# Nanobody mutations against a nucleotide pyrophosphohydrolase

The target is a nucleotide pyrophosphohydrolase from Cyanobacteriota.

Target sequence: MTAIGIKPSTFLPQGLRLERTNNLTLFKFTNELGERMQTLLDKKKDDQLTPDETLELEAIGELDDIFSYINAVIMAEAANAHS

Starting nanobody, numbered sequentially along the chain: EVQLVESGGGLVQPGGSLRLSCAASGFPFYNYPAYWVRQAPGKGLEWVSEIDGIDGTTKYPQSVRGRFTISRDNAKNTLYLQMNSLRPEDTAVYYCAKPPFASWDYPPDPDYLVRGQGTLVTVSS

A model of the two together, with the target as the first chain:
Amino acid sequence: MTAIGIKPSTFLPQGLRLERTNNLTLFKFTNELGERMQTLLDKKKDDQLTPDETLELEAIGELDDIFSYINAVIMAEAANAHS
Amino acid sequence: EVQLVESGGGLVQPGGSLRLSCAASGFPFYNYPAYWVRQAPGKGLEWVSEIDGIDGTTKYPQSVRGRFTISRDNAKNTLYLQMNSLRPEDTAVYYCAKPPFASWDYPPDPDYLVRGQGTLVTVSS
């Protein structure tokens, strides 16, 4: 089943990678998920997304937003600890 | 709604300076690397600077190194490009840009970057 029910969490088992940068541990996409997102963006640029692919891209983008906010908190906490 | 709005372009004499600004909205600007790219008349897109969101590392091609400085103010969601010692070959439309996603360090292809409308810089006597 697809439609609005594609949750960002669907991608976690195969899409989450922990990356250590400047003594921080950040949330990143695996290469597999990153490459899939790139393929969907290419299709979007050419106006060739199917409805299911549109929902998939939106869910991946929401996961990107979630990781980004988590990483921002991690970075802010580290900055406060060193200031 | 992701928006990037460039400003600060204009006509300047060779050897002059300009400072470009880009107002970002609709996304968590702090978490993204940011770029300036330019397109000279009749040419393809050229990268002119990059600044990382996490550690602030900057990179420049040889054509602008030492003359251009990228910076950002994350509290104001604003990206800047200070251009000094301008030359006629710097004449171009300059675009503020970001990658479509922050969580994957895919090498940027200018065709994938999200860009604003651009601001024209003309360097002429």

All structures here are computed, so every effect on binding is a prediction rather than a measurement.

## Asparagine 31 to arginine, aspartate 105 to proline

In the starting binder, Asn31 of CDR1 rests against target Ser68, and Asp105 of CDR3 lies near the similarly charged target Glu19. With both mutations, the modelled interface improves greatly, making this the best design so far.

The pose shifts. Arg31 reaches target Ser68 and Tyr69, while Pro105 fits against target Phe29, Thr30, Asn31 and Gly34 and hydrogen-bonds through its backbone to Arg17. Less repulsion and a stiffer loop may both help, though neither mutation is tested alone.

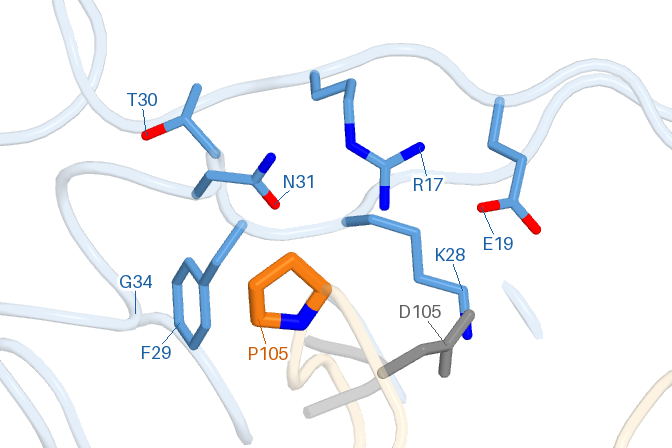
Aspartate 105 to proline near target Arg17, Glu19 and Phe29, with the old side chain gray, the new one orange and target residues blue. The close-ups each come from a single predicted structure, whose polar contacts are dashed; the text follows the consensus of the predictions, so the two can differ.

## Arginine 31 to threonine, proline 105 to aspartate

Binder Arg31 touches target Ser68 and Tyr69, and Pro105 sits by target Phe29 and Gly34. This variant comes out behind in the prediction. Thr31 meets target Ala72 instead, and Asp105 returns beside target Glu19, probably trading a snug fit for repulsion.

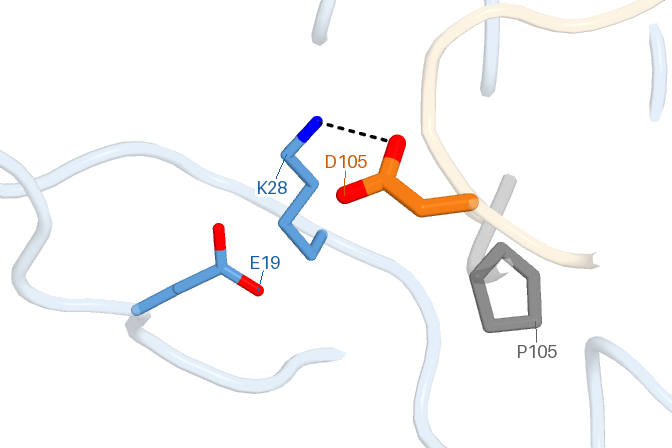
Proline 105 to aspartate near target Glu19 and Lys28, with the old binder overlaid on the new pose.

## Isoleucine 54 to tryptophan, serine 103 to tyrosine, proline 105 to phenylalanine

Ile54 of CDR2 contacts target Leu26, Asn71 and Met75. Binder Ser103 hydrogen-bonds to target Asp64 and pairs backbones with target Phe29, which Pro105 also touches. Computed binding goes down sharply.

Trp54 and Phe105 find contacts, including target Ala72 and Met37 respectively, but Tyr103 loses the backbone pairing and the side-chain bond to Asp64. The rings may be too bulky for CDR3 to seat closely.

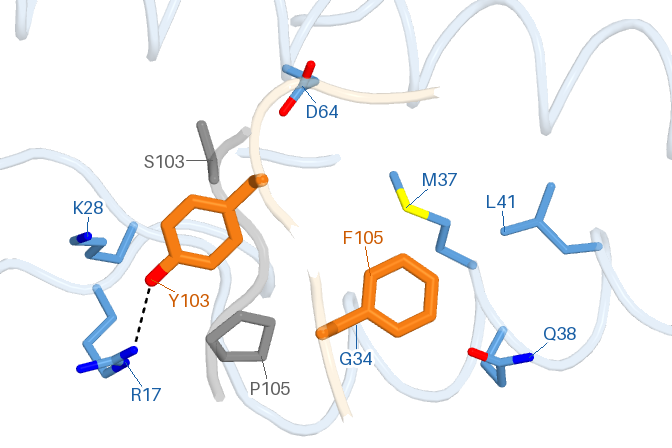
Serine 103 to tyrosine and proline 105 to phenylalanine, with target Lys28, Gly34, Met37 and Asp64.

## Arginine 31 to threonine, serine 103 to threonine

Binder Arg31 lies on target Ser68 and Tyr69, while Ser103 links target Phe29 and Asp64. The pair is predicted to impair binding severely.

Thr31 again moves to target Ala72. Thr103 keeps both bonds to Asp64 but loses the pairing with Phe29, suggesting that even one extra methyl group crowds this spot.

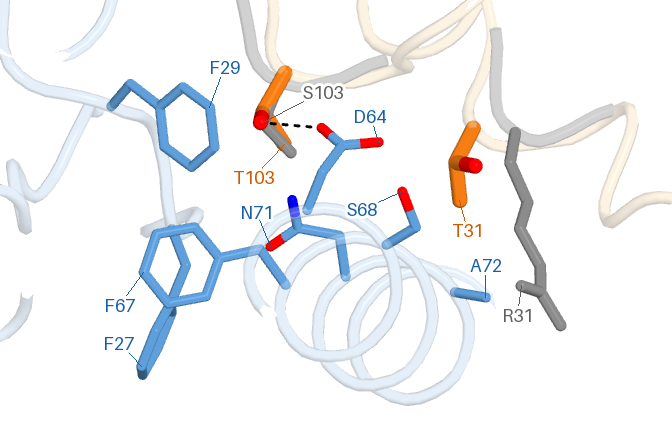
Serine 103 to threonine and arginine 31 to threonine, with target Phe29, Asp64, Ser68 and Ala72.

## Arginine 31 to glutamine, aspartate 55 to phenylalanine

Binder Asp55 hydrogen-bonds to target Thr21, and Arg31 spans target Ser68 and Tyr69. The modelled interface deteriorates.

Phe55 spreads over target Thr21, Asn22, Leu24, Leu26 and Met75, while Gln31 only grazes Ser68. The added packing apparently cannot repay what the two old residues provide.

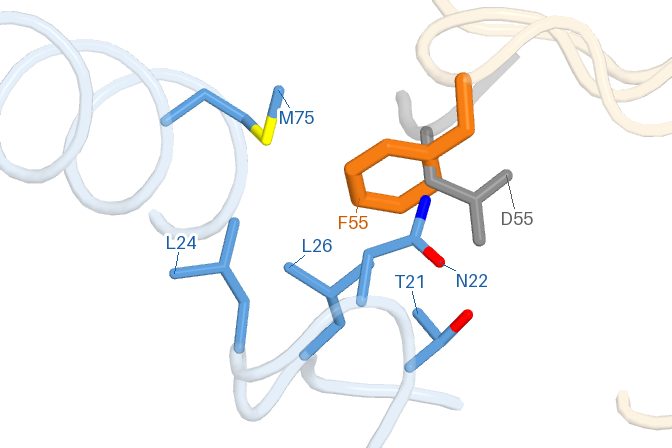
Aspartate 55 to phenylalanine among target Thr21, Asn22, Leu24, Leu26 and Met75.

## Isoleucine 54 to valine, aspartate 109 to arginine, tyrosine 112 to aspartate

Binder Ile54 touches target Leu26, Asn71 and Met75. In CDR3, Asp109 has no stable partner, and Tyr112 leans on target Gln38 and hydrogen-bonds to Asp42. Computed binding goes up, and all three mutations are carried forward.

Arg109 forms a salt bridge with target Asp42. Asp112 forms another with target Lys45 and bonds to Gln38, although it also sits near the negative Asp42. Val54 retains only Met75. The complementary charges are a plausible source of the gain, but their effect is not isolated.

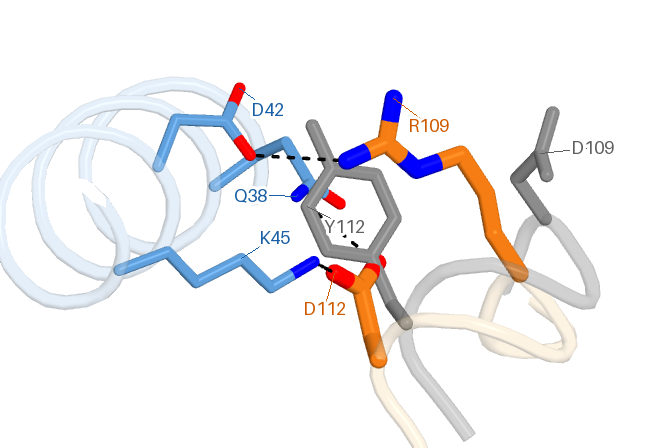
Tyrosine 112 to aspartate and aspartate 109 to arginine, facing target Gln38, Asp42 and Lys45.

## Glycine 53 to valine, aspartate 55 to glutamate

Binder Gly53 makes no lasting contact, and Asp55 now only brushes target Thr21, Asn22 and Met75. The variant comes out ahead in the prediction and becomes the best design so far.

Val53 takes over Met75, and its neighbour Val54 moves onto target Thr21, Asn22 and Leu24. Glu55 scarcely reaches Asn22, so broader packing by the two valines is the likelier explanation.

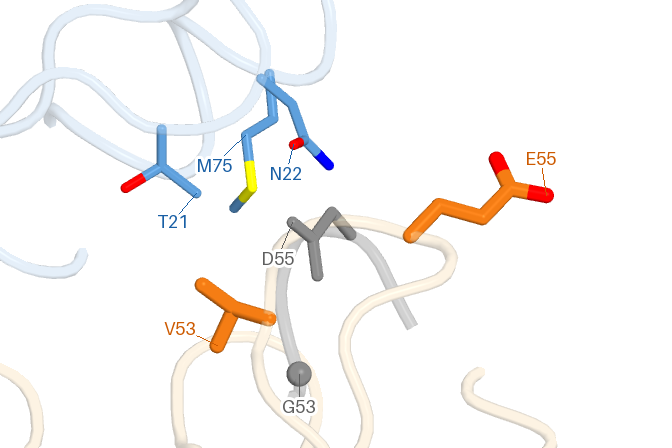
Aspartate 55 to glutamate and glycine 53 to valine, beside target Thr21, Asn22 and Met75.

## Arginine 31 to threonine, serine 103 to phenylalanine, aspartate 112 to tyrosine

Binder Arg31 contacts target Ser68 and Tyr69, Ser103 bonds to target Phe29 and Asp64, and Asp112 pairs with target Lys45. The modelled interface deteriorates badly.

Thr31 keeps only Ser68, and Tyr112 swaps the salt bridge for a hydrogen bond to target Asp42. Phe103 touches more of the target than serine does, yet lacks the backbone pairing and hydroxyl bond, which may matter more than contact area.

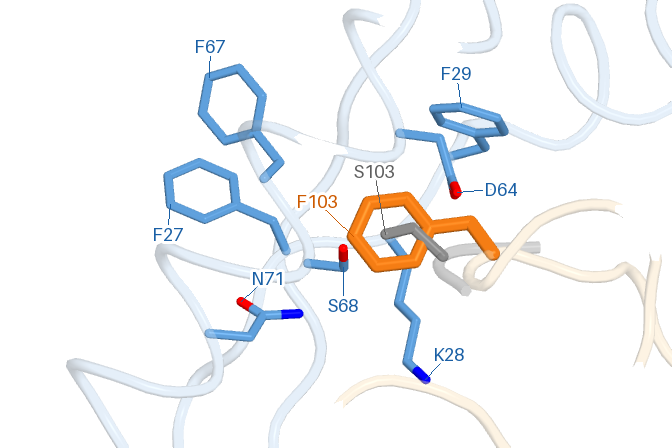
Serine 103 to phenylalanine amid target Phe27, Lys28, Phe29, Asp64 and Phe67.

## Phenylalanine 101 to leucine, tyrosine 106 to proline

Binder Phe101 nestles among target Met37, Leu41, Leu57, Gly61 and Asp64, while Tyr106 bonds to the backbone of target Gly34. The prediction puts this variant far behind.

Leu101 picks up target Phe29 but no longer reaches Leu41, Leu57 or Gly61, and Pro106 has no consistent partner. An underfilled hydrophobic pocket and the missing hydrogen bond could both contribute.

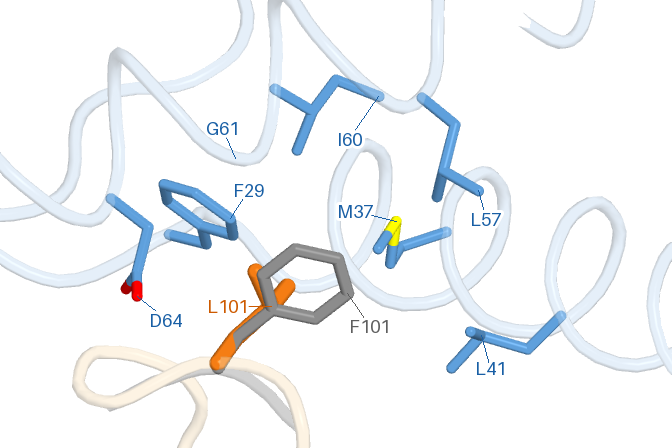
Phenylalanine 101 to leucine, with target Phe29, Met37, Leu41, Leu57 and Gly61.

## Arginine 31 to glutamine, glutamate 55 to aspartate, proline 105 to aspartate

Binder Arg31 rests on target Ser68 and Tyr69, Glu55 skims target Asn22, and Pro105 fits against target Phe29 and its neighbours. Computed binding falls steeply.

Gln31 keeps arginine's partners and adds target Ala72, and Asp55 remains peripheral. Asp105 gains salt bridges to target Arg17 and Lys28, but lies near Glu19 and loses proline's packing. Binder Val54 also leaves its patch for target Met75. The new charge pairs seem insufficient to offset these changes.

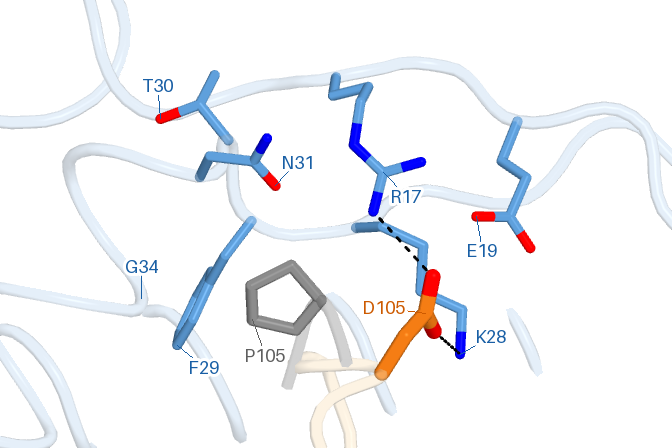
Proline 105 to aspartate, with target Arg17, Glu19, Lys28 and Phe29.

## Valine 54 to asparagine, phenylalanine 101 to isoleucine

Binder Val54 covers target Thr21, Asn22 and Leu24, and Phe101 reaches in to target Leu41, Leu57 and Gly61. These mutations are predicted to impair binding greatly.

The polar Asn54 makes only glancing contact. Ile101 loses the same pocket contacts as leucine, which suggests that smaller aliphatic side chains cannot match the ring's reach.

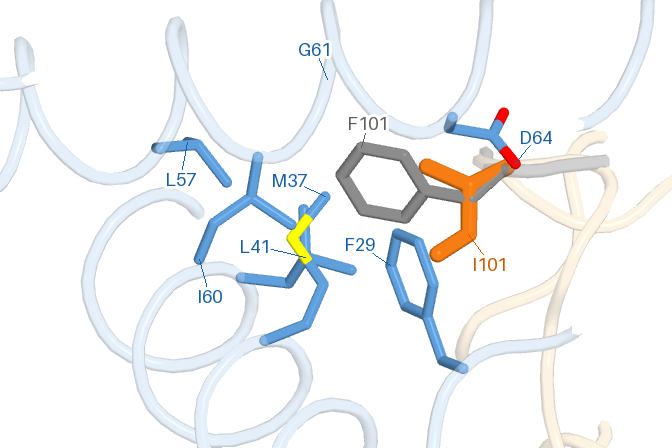
Phenylalanine 101 to isoleucine, with target Phe29, Met37, Leu41, Leu57 and Asp64.

## Serine 103 to phenylalanine, proline 105 to tyrosine

Both binder residues touch target Phe29, with Ser103 also bonding to target Asp64 and Pro105 to target Arg17. The variant comes out far behind in the prediction.

Tyr105 hydrogen-bonds to target Asn31, but Phe103 loses the pairing with Phe29, and binder Tyr106 lets go of target Gly34. Large rings again appear to unseat this stretch of CDR3.

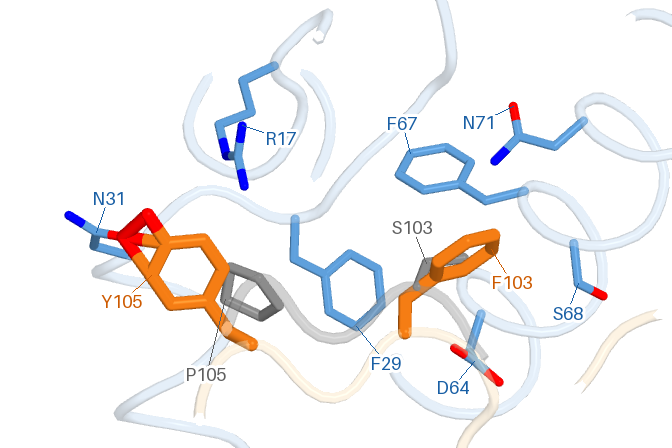
Serine 103 to phenylalanine and proline 105 to tyrosine, with target Arg17, Phe29, Asn31 and Phe67.

## Arginine 31 to valine, valine 53 to methionine

Binder Arg31 lies along target Ser68 and Tyr69, and Val53 sits on target Met75. There is a large drop in computed binding.

Val31 turns to target Ala72 and Met75, while Met53 touches the target only lightly. Both original contacts may be missed, despite new ones between CDR3 and target Lys28.

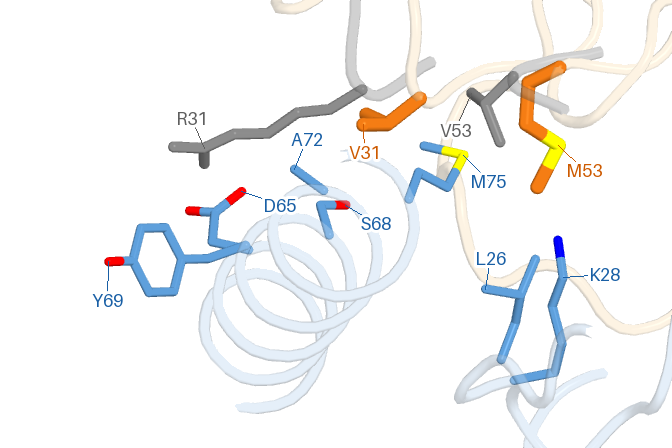
Arginine 31 to valine and valine 53 to methionine, with target Ser68, Tyr69, Ala72 and Met75.

## Arginine 31 to tryptophan, valine 53 to isoleucine

The same binder positions change, Arg31 on target Ser68 and Tyr69 and Val53 on target Met75. Here the modelled interface deteriorates.

Those contacts persist, and Trp31 adds target Asp65. Elsewhere, binder Val54 loses target Leu24 and binder Pro100 loses target Leu41. Removing a positive charge near an acidic stretch may also matter, but the contacts give no clear cause.

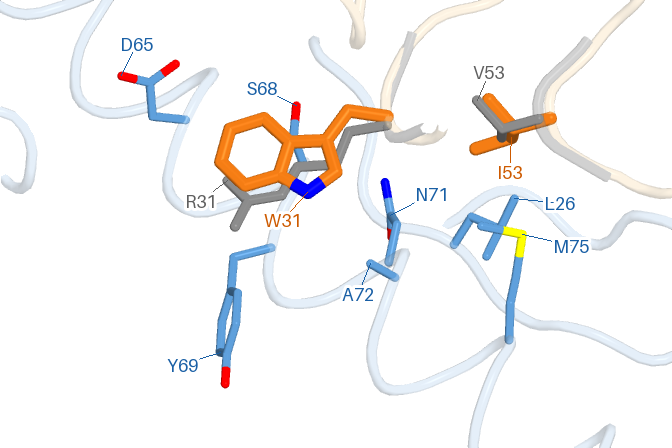
Arginine 31 to tryptophan and valine 53 to isoleucine, with target Asp65, Ser68, Tyr69 and Met75.

## Arginine 31 to threonine, valine 54 to isoleucine

Binder Arg31 meets target Ser68 and Tyr69, and Val54 meets target Thr21, Asn22 and Leu24. Computed binding goes down. Ile54 keeps valine's partners and adds target Leu26, whereas Thr31 loses Tyr69, so the shorter residue at 31 is the likelier cause.

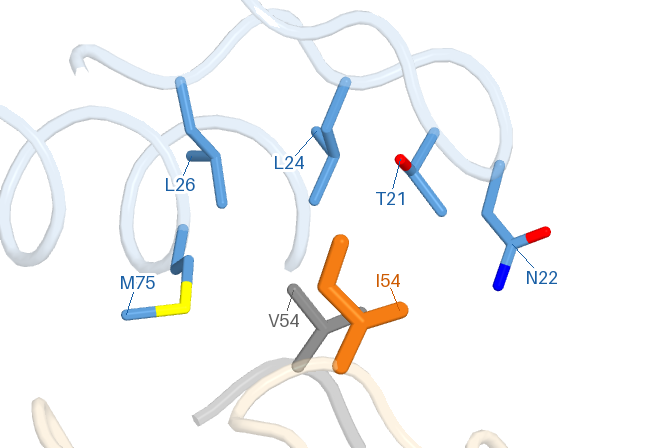
Valine 54 to isoleucine beside target Thr21, Asn22, Leu24 and Leu26.

## Tyrosine 30 to leucine, valine 53 to isoleucine

Binder Tyr30 touches target Ala72, and Val53 touches target Met75. Predicted binding is essentially unchanged, and the mutations are not kept.

Leu30 only grazes the target, while Ile53 holds Met75 and adds target Leu26. Either both positions tolerate these swaps or a loss and a gain cancel.

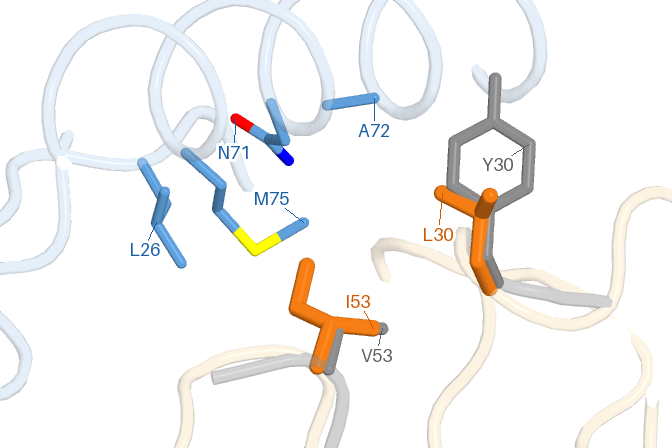
Valine 53 to isoleucine and tyrosine 30 to leucine, with target Leu26, Ala72 and Met75.

## Tyrosine 30 to phenylalanine, arginine 31 to glycine, alanine 102 to tyrosine

Binder Tyr30 and Arg31 together cover target Ser68, Tyr69 and Ala72, and the Ala102 backbone bonds to target Asp64. The modelled interface deteriorates sharply.

Phe30 keeps Ala72, and Tyr102 keeps its backbone bond while adding Ser68. Gly31 has no side chain to replace arginine's contacts, which probably contributes, and binder Val54 loses target Thr21 and Leu24.

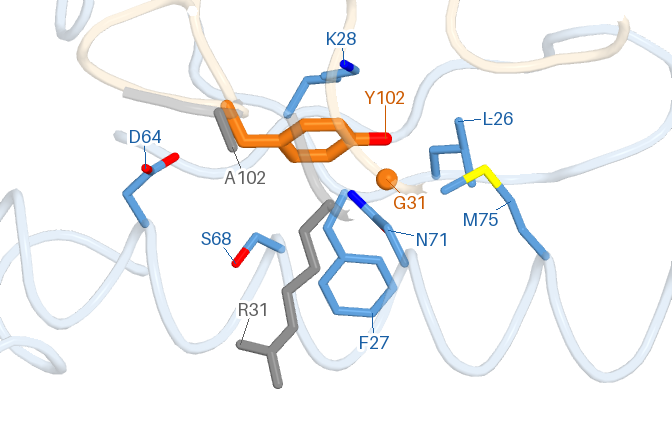
Alanine 102 to tyrosine and arginine 31 to glycine, with target Lys28, Asp64, Ser68 and Asn71.

## The final design and what the predictions favor

The best design overall comes out far ahead of the start in the prediction. It carries Arg31, Val53, Val54, Glu55, Pro105, Arg109 and Asp112.

Final sequence: EVQLVESGGGLVQPGGSLRLSCAASGFPFYRYPAYWVRQAPGKGLEWVSEIDVVEGTTKYPQSVRGRFTISRDNAKNTLYLQMNSLRPEDTAVYYCAKPPFASWPYPPRPDDLVRGQGTLVTVSS

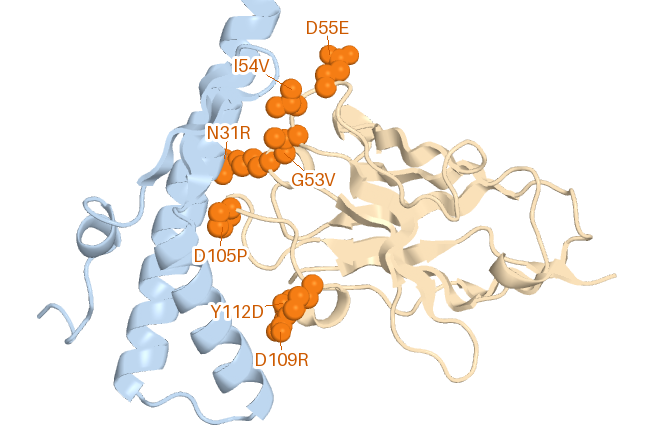
The final complex, with the target pale blue, the binder pale orange and side chains that differ from the start as orange spheres.

Because mutations always come in groups here, preferences at single positions are inferences. In CDR3, the predictions favor an aromatic Phe101 in the pocket lined by target Met37, Leu41 and Leu57, and a small Ser103 that bonds to both target Asp64 and the Phe29 backbone. They also favor a compact, uncharged Pro105, Tyr106 against target Gly34, and Arg109 and Asp112 opposite target Asp42 and Lys45. In the other loops, they favor a long, positive Arg31 over target Ser68 and Tyr69, and small branched hydrophobic residues at 53 and 54 against target Met75 and Leu24.

The predictions argue against enlarging Ser103, replacing Phe101 with a smaller aliphatic residue, putting an acid or an aromatic ring at 105, and giving up Arg31. Extra contacts do not appear to compensate for losing the hydrogen bonds and close fit of CDR3.